The target was a bacterial UPF0033 domain-containing protein: MAGNRATKRLDITGDCCPITFVKTKLALEEMQPGEILEVLLKDGDPLANVPRSLKDEGHRILQVQQVNSDTYLLIVERGKGE

The starting nanobody, numbered sequentially along its chain, was: QVQLQESGGGLVQPGGSLRLSCAASGFTDGPAFLSWVRQAPGEGREWVSTIDSEGGNIYYADSVEGRFTIARDNVKNTLYLLMDSLKSDDTAVYYCARFEIYGHSSVSLYWGQGTQVTVSS

Computed backbone of the complex, before any changes:
Amino acid sequence: MAGNRATKRLDITGDCCPITFVKTKLALEEMQPGEILEVLLKDGDPLANVPRSLKDEGHRILQVQQVNSDTYLLIVERGKGE
Amino acid sequence: QVQLQESGGGLVQPGGSLRLSCAASGFTDGPAFLSWVRQAPGEGREWVSTIDSEGGNIYYADSVEGRFTIARDNVKNTLYLLMDSLKSDDTAVYYCARFEIYGHSSVSLYWGQGTQVTVSS
């Protein structure tokens, strides 16, 4: 109930700008505030730009984990979506 | 007073073709990414294709590459999706979307209202 926030997973390791932004935005648009999105992405431009975009759009980055030499997992809480 | 308006959806048999149009109005000039996104009944939205409003770079989802063609007419401010070799999996509401990215991070997203495509024998 209150502790069962939906978790959605998104793998954009195969994408480059602008598709990284497009897919991330689409996933978040389908979620309610407070729900969790897990994003798997590559080092480089995606890691530099996607978290910044998420924060600018009002979402909260809860954690950034390196999962291998060139791949990261973001744990994101959906904001109110303004 | 920005608007995106889709048209051209309909009922078609497998193997058939359709052309979707999206008329845009009220937007200022500037770099944007123009996209088709679809949503099948009971499912989330699936990105289909994107074209850069200025540079001509074109992107397709694997599921449609080779069958769908995205194009734009900047004079008429119209985005097209030419769909060939349609399959039942292509049944969905198709949305036109415009992504504006500012300062490498800020994203504004505008949606059309959708047009229904049904592929059924």

All structures and outcomes described here were computed from a structural model and have not been verified by measurement.

In step 1, applying T50I/V107I was predicted to weaken contact with the target. Binder Thr50, in CDR2, had rested against target Ile19, while Val107, in CDR3, had only grazed target Phe21, Lys25 and Glu57. Both side chains grew, but the variant could not be placed reliably, so the loss could not be traced to either. The starting design remained the running best.

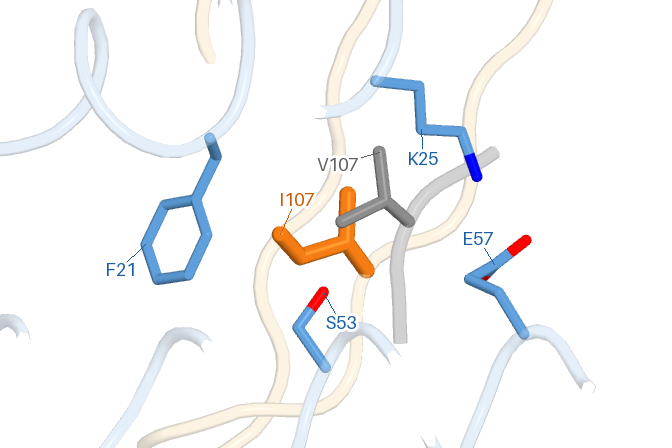
V107I beside target Phe21, Lys25, Ser53 and Glu57, with the old side chain in gray, the new one in orange and target residues in blue. Dashes in these pictures mark polar contacts in a single prediction; a bond that most other predictions lack is treated as absent in the text.

Given F33S/T50I in step 2, the variant was expected to fall short of the running best in binding. Binder Phe33, in CDR1, and Thr50 had covered target Pro18 and Ile19, respectively. No dependable binding mode emerged, and the pair was dropped. Serine may have offered too little nonpolar surface to the proline, although T50I could equally have been responsible.

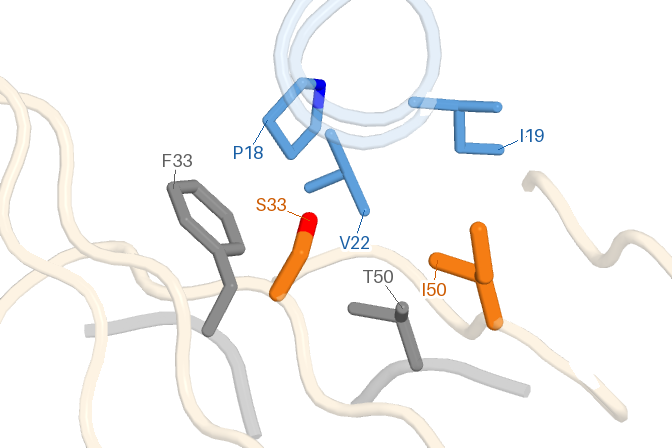
F33S/T50I near target Pro18, Ile19 and Val22.

Introducing S106N/V107K in step 3 left predicted affinity about the same. Both CDR3 positions had touched the target only lightly, and their polar replacements made no lasting contact. Elsewhere, binder Phe99 gained packing against target Phe21, and binder Ser108 a hydrogen bond to target Glu57. There was no net benefit, and the edits were not kept.

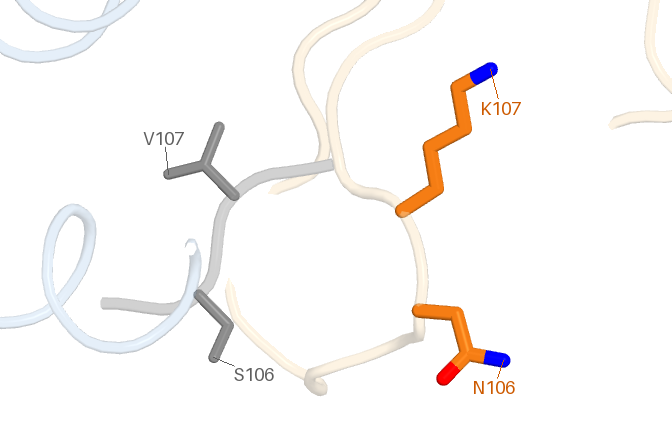
S106N/V107K, with the old binder superposed on the new pose and no target residue near enough to draw.

Against the running best, the Y59H/L109N variant of step 4 lost on modelled affinity and was discarded. Binder Tyr59, in CDR2, had lain against target Pro18 and Ile19, and Leu109, in CDR3, against target Lys25 and Glu29. Reduced hydrophobic packing was a plausible cause, but the variant's position was uncertain and the two effects could not be separated.

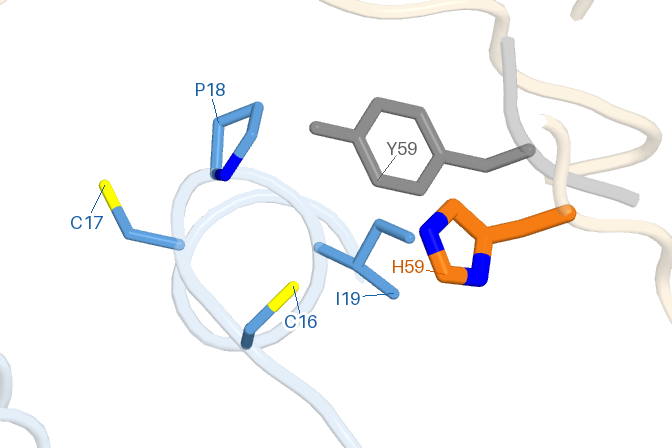
Y59H near target Cys16, Cys17, Pro18 and Ile19.

Following F99V/V107Y in step 5, the binder was predicted to hold the target less tightly. Phe99, in CDR3, had packed against target Val22 and Lys25, whereas binder Val107 was peripheral. Valine may have been too short to replace the ring, or tyrosine too bulky for its site. No reliable complex was available to decide, and neither edit was retained.

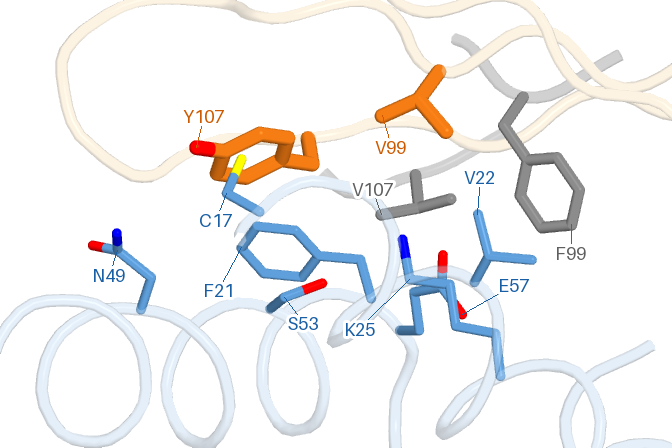
F99V/V107Y with target Cys17, Phe21, Val22, Lys25, Asn49, Ser53 and Glu57.

In step 6, the computed interface for F33E/S105G was worse than that of the running best, which stayed in place. Binder Phe33 had met target Pro18, and Ser105, in CDR3, had met target Arg52 and Ser53. A charge beside the proline or a more flexible loop could each have been costly, but the variant had no well-defined placement to confirm either.

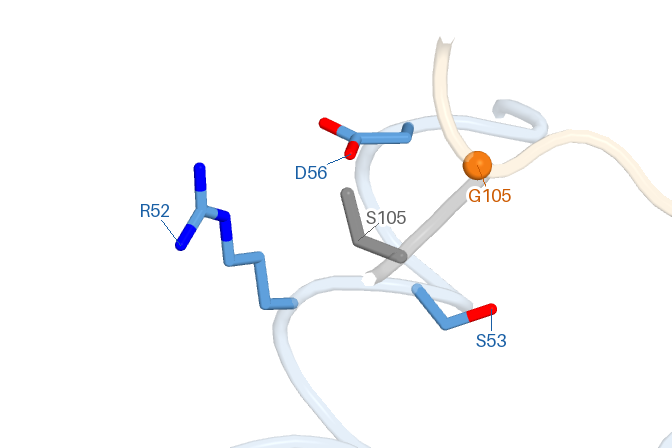
S105G beside target Arg52, Ser53 and Asp56.

When V107N was applied in step 7, binding was predicted to persist essentially unchanged. Binder Asn107 gave up the valine's faint contacts with target Phe21, Lys25 and Glu57, while binder Phe99 picked up packing against that phenylalanine. This suggested that the valine contributed little. The edit was not carried forward.

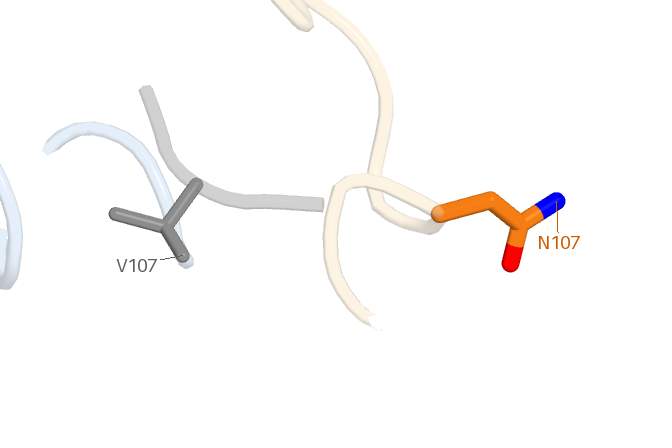
V107N, with the old binder overlaid on the new pose and no target residue within drawing range.

Given F33M/S105N in step 8, the variant was expected to roughly equal the running best in binding. Binder Met33 kept the contact with target Pro18, suggesting that a nonpolar chain could stand in for the aromatic ring. Binder Asn105 lost the serine's packing against target Arg52 and Ser53 and only brushed target Glu57. The pair was set aside.

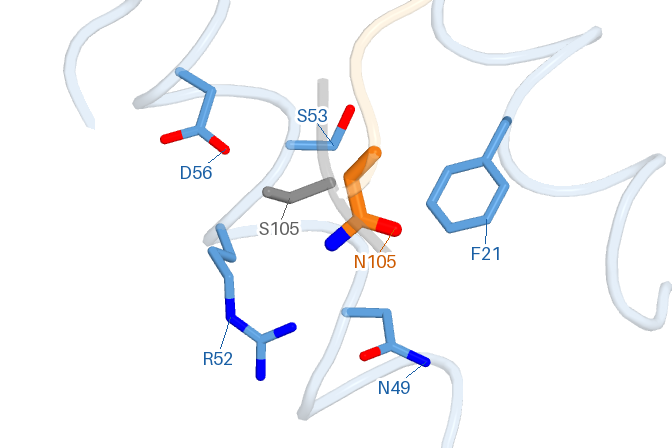
S105N with target Phe21, Asn49, Arg52, Ser53 and Asp56.

Introducing I101M into CDR3 in step 9 made no clear difference to predicted affinity. Methionine lay against target Phe21 as isoleucine had, so either hydrophobic side chain appeared to suit that ring. The starting design was still the running best.

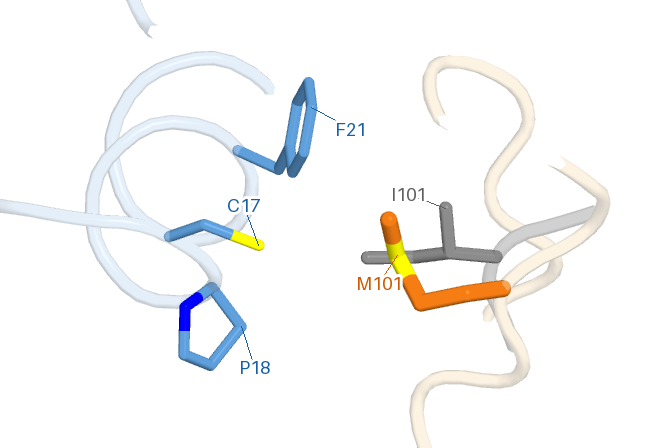
I101M near target Cys17, Pro18 and Phe21.

In step 10, the I101M/S106I variant won on modelled affinity against the running best. Binder Met101 again met target Phe21. Where binder Ser106 had only skimmed target Glu57, Ile106 packed against Phe21, Val22 and Lys25 on a target helix and formed a backbone hydrogen bond to Glu57. Because I101M alone had been neutral, the gain probably came from isoleucine covering this largely nonpolar patch. Both edits were carried forward.

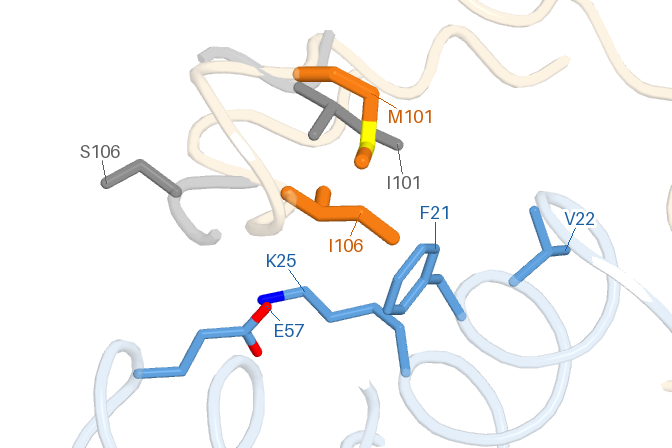
I101M/S106I with target Phe21, Val22, Lys25 and Glu57, the old binder superposed on the new pose.

Following Y59H/I106Y in step 11, the binder was expected to bind far less tightly, and the pair was rejected. The edits altered both the binder's Tyr59 contact with target Pro18 and Ile19 and its new Ile106 packing, leaving no credible binding mode. Tyrosine may have been too large for the isoleucine's site, but Y59H had also featured in an earlier loss.

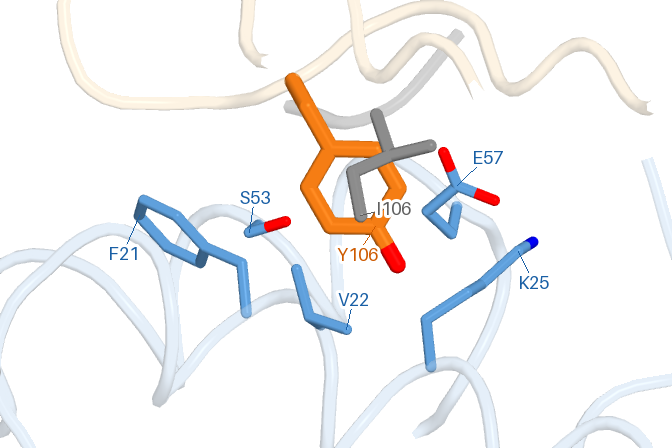
I106Y beside target Phe21, Val22, Lys25, Ser53 and Glu57.

The predicted interface for T50S/Y59L in step 12 was far poorer than that of the running best. Binder Thr50 and Tyr59 had shared target Ile19, with the tyrosine also reaching target Pro18. Shrinking both side chains may have left that hydrophobic spot poorly covered, though the variant could not be positioned with confidence. Neither edit was kept.

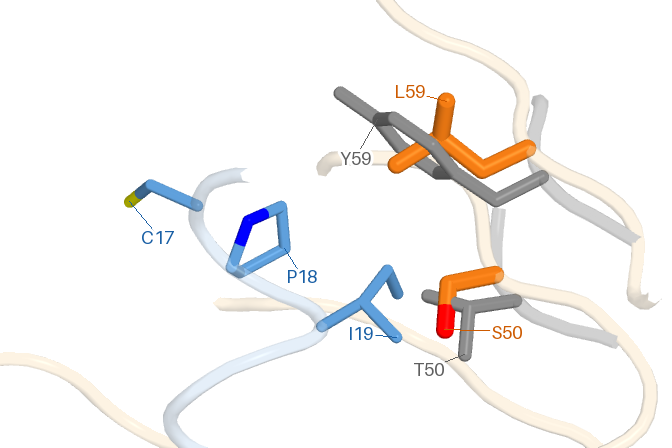
T50S/Y59L near target Cys17, Pro18 and Ile19.

When F33L was applied in step 13, contact with the target was predicted to strengthen. Binder Leu33 sat against target Pro18 as phenylalanine had, and His104, in CDR3, gained a backbone hydrogen bond to target Ser53. The compact leucine may have let the loops settle more favorably while preserving nonpolar contact. This variant became the running best.

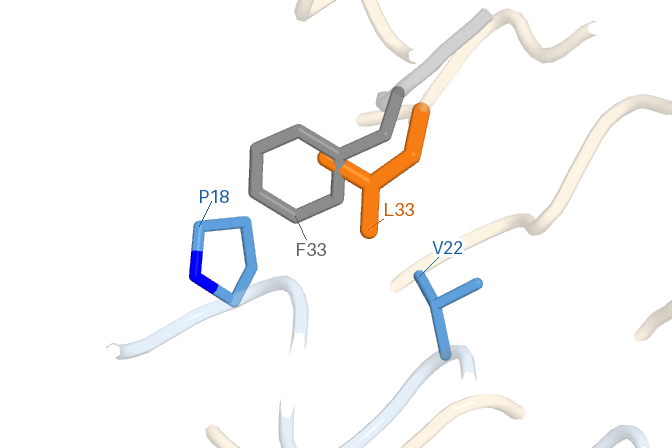
F33L beside target Pro18 and Val22.

Given T50R/L109T in step 14, the variant was expected to fall far short of the running best in binding. Binder Thr50 had contacted target Ile19, and binder Leu109 target Glu29. A long, charged arginine probably fitted poorly beside the isoleucine, but no trustworthy pose resulted and L109T may have contributed. The edits were dropped.

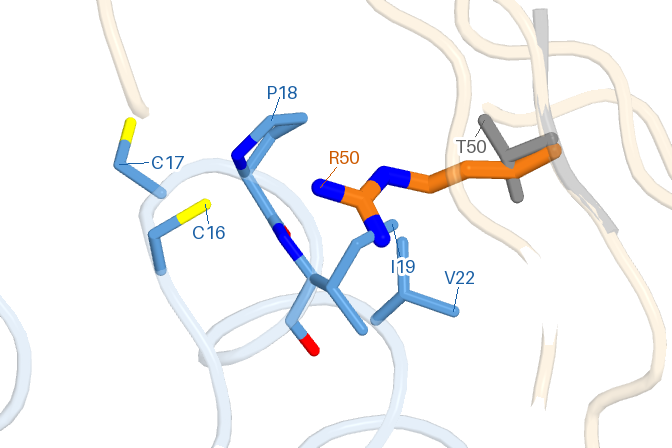
T50R with target Cys16, Cys17, Pro18, Ile19 and Val22, the variant superposed on the earlier design's pose.

Introducing G55T/H104Y in step 15 increased predicted affinity. Binder Tyr104 exchanged the histidine's hydrogen bond and packing with target Arg52 for packing against target Phe21 and Asn49, while keeping the backbone hydrogen bond to target Ser53. Position 55, in CDR2, had no stable contact before or after. The larger aromatic side chain was therefore the likelier cause, although it was not tested alone. Both edits entered the running best.

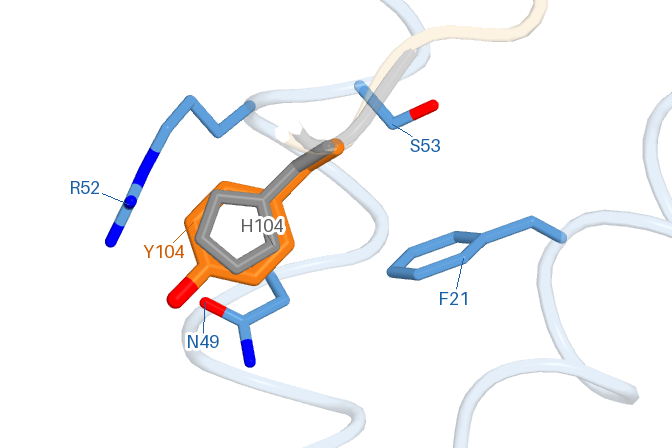
H104Y among target Phe21, Asn49, Arg52 and Ser53.

Against the running best, the T50E variant of step 16 lost heavily on computed affinity and was discarded. Binder Thr50 had packed against target Ile19, whereas Glu50 made only glancing contact with target Pro18, Ile19 and Val22. This edit isolated the position's sensitivity, probably reflecting a need for close fit against a nonpolar surface that offered the carboxylate no partner.

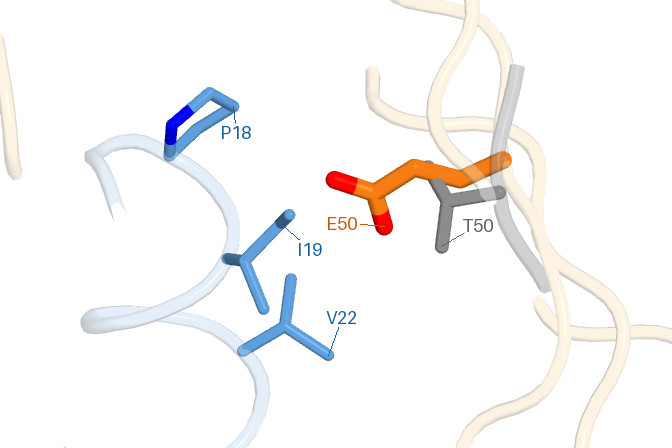
T50E near target Pro18, Ile19 and Val22.

Following Y104F in step 17, the binder was predicted to bind about as tightly as the running best. Binder Phe104 preserved the packing against target Phe21 and Asn49 and the backbone hydrogen bond to target Ser53, implying that the hydroxyl was dispensable. Tyrosine was retained.

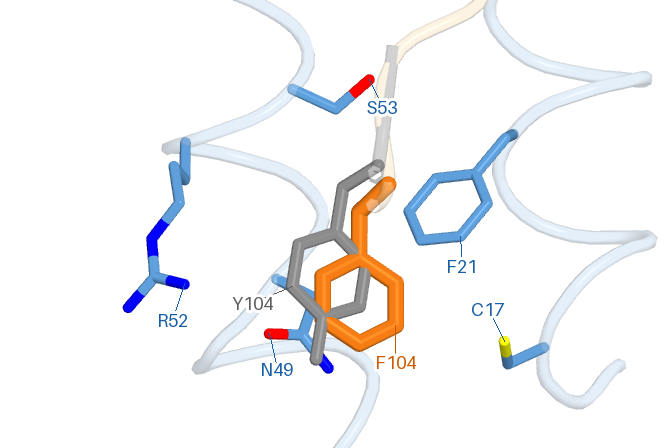
Y104F with target Cys17, Phe21, Asn49, Arg52 and Ser53.

In step 18, the modelled interface for G30R/T55S was about equal to that of the running best. Neither position 30, in CDR1, nor position 55, in CDR2, engaged the target consistently before or after, which probably explained their tolerance. The edits were not adopted.

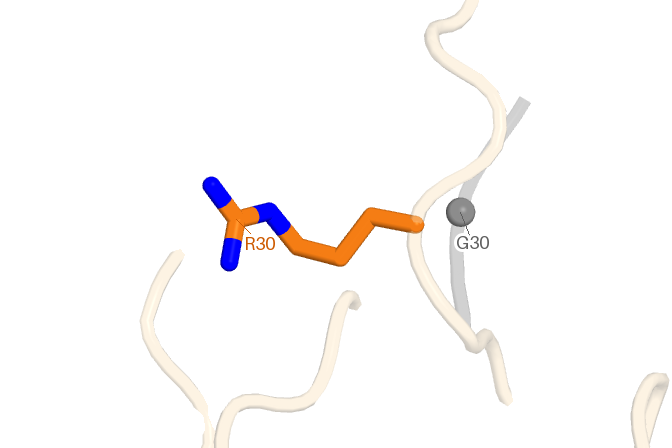
G30R, with no target residue close enough to show.

The best design overall carried F33L/G55T/I101M/H104Y/S106I and ranked far above the start, with moderate confidence in its predicted interface. Its sequence was: QVQLQESGGGLVQPGGSLRLSCAASGFTDGPALLSWVRQAPGEGREWVSTIDSETGNIYYADSVEGRFTIARDNVKNTLYLLMDSLKSDDTAVYYCARFEMYGYSIVSLYWGQGTQVTVSS

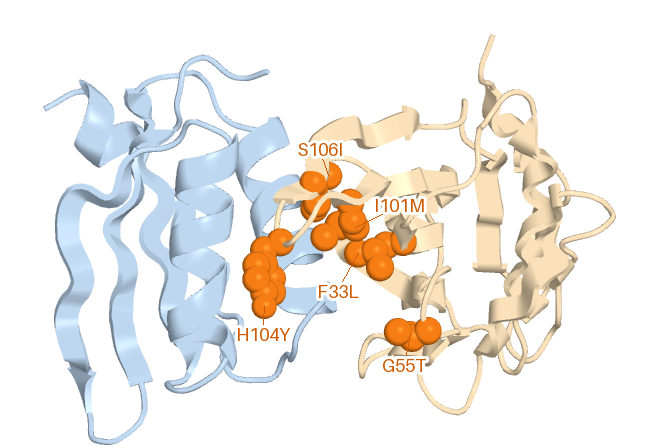
The whole final complex, with the target in pale blue, the binder in pale orange and side chains that differ from the start as orange spheres.

Overall, the predictions favored well-fitted, mostly nonpolar coverage of the target's helical surface from Pro18 to Leu26. Binder Leu33, Thr50 and Tyr59 together covered target Pro18 and Ile19. In CDR3, Phe99 met target Val22, Lys25 and Leu26, Tyr104 and Ile106 shared target Phe21, and Leu109 lay against target Lys25 and Glu29. Hydrogen bonds linked binder positions 104, 105 and 106 to target Ser53, Asp56 and Glu57, respectively. The unedited framework also took part: Val37 and Trp111 met target Leu26, Trp47 met target Ile19, Val22 and Lys23, and Arg45 made a backbone hydrogen bond to target Glu30.

On the binder, the predictions preferred leucine at 33, the small, branched threonine at 50, tyrosine or phenylalanine at 104 and isoleucine at 106, while positions 30, 55, 101 and 107 tolerated some variation. They most clearly disfavored replacing Thr50, particularly with a charged residue. On the weaker evidence of paired edits, they also argued against polar residues at 33 or 109, smaller side chains in place of Tyr59 or Phe99, and a bulky ring at 106.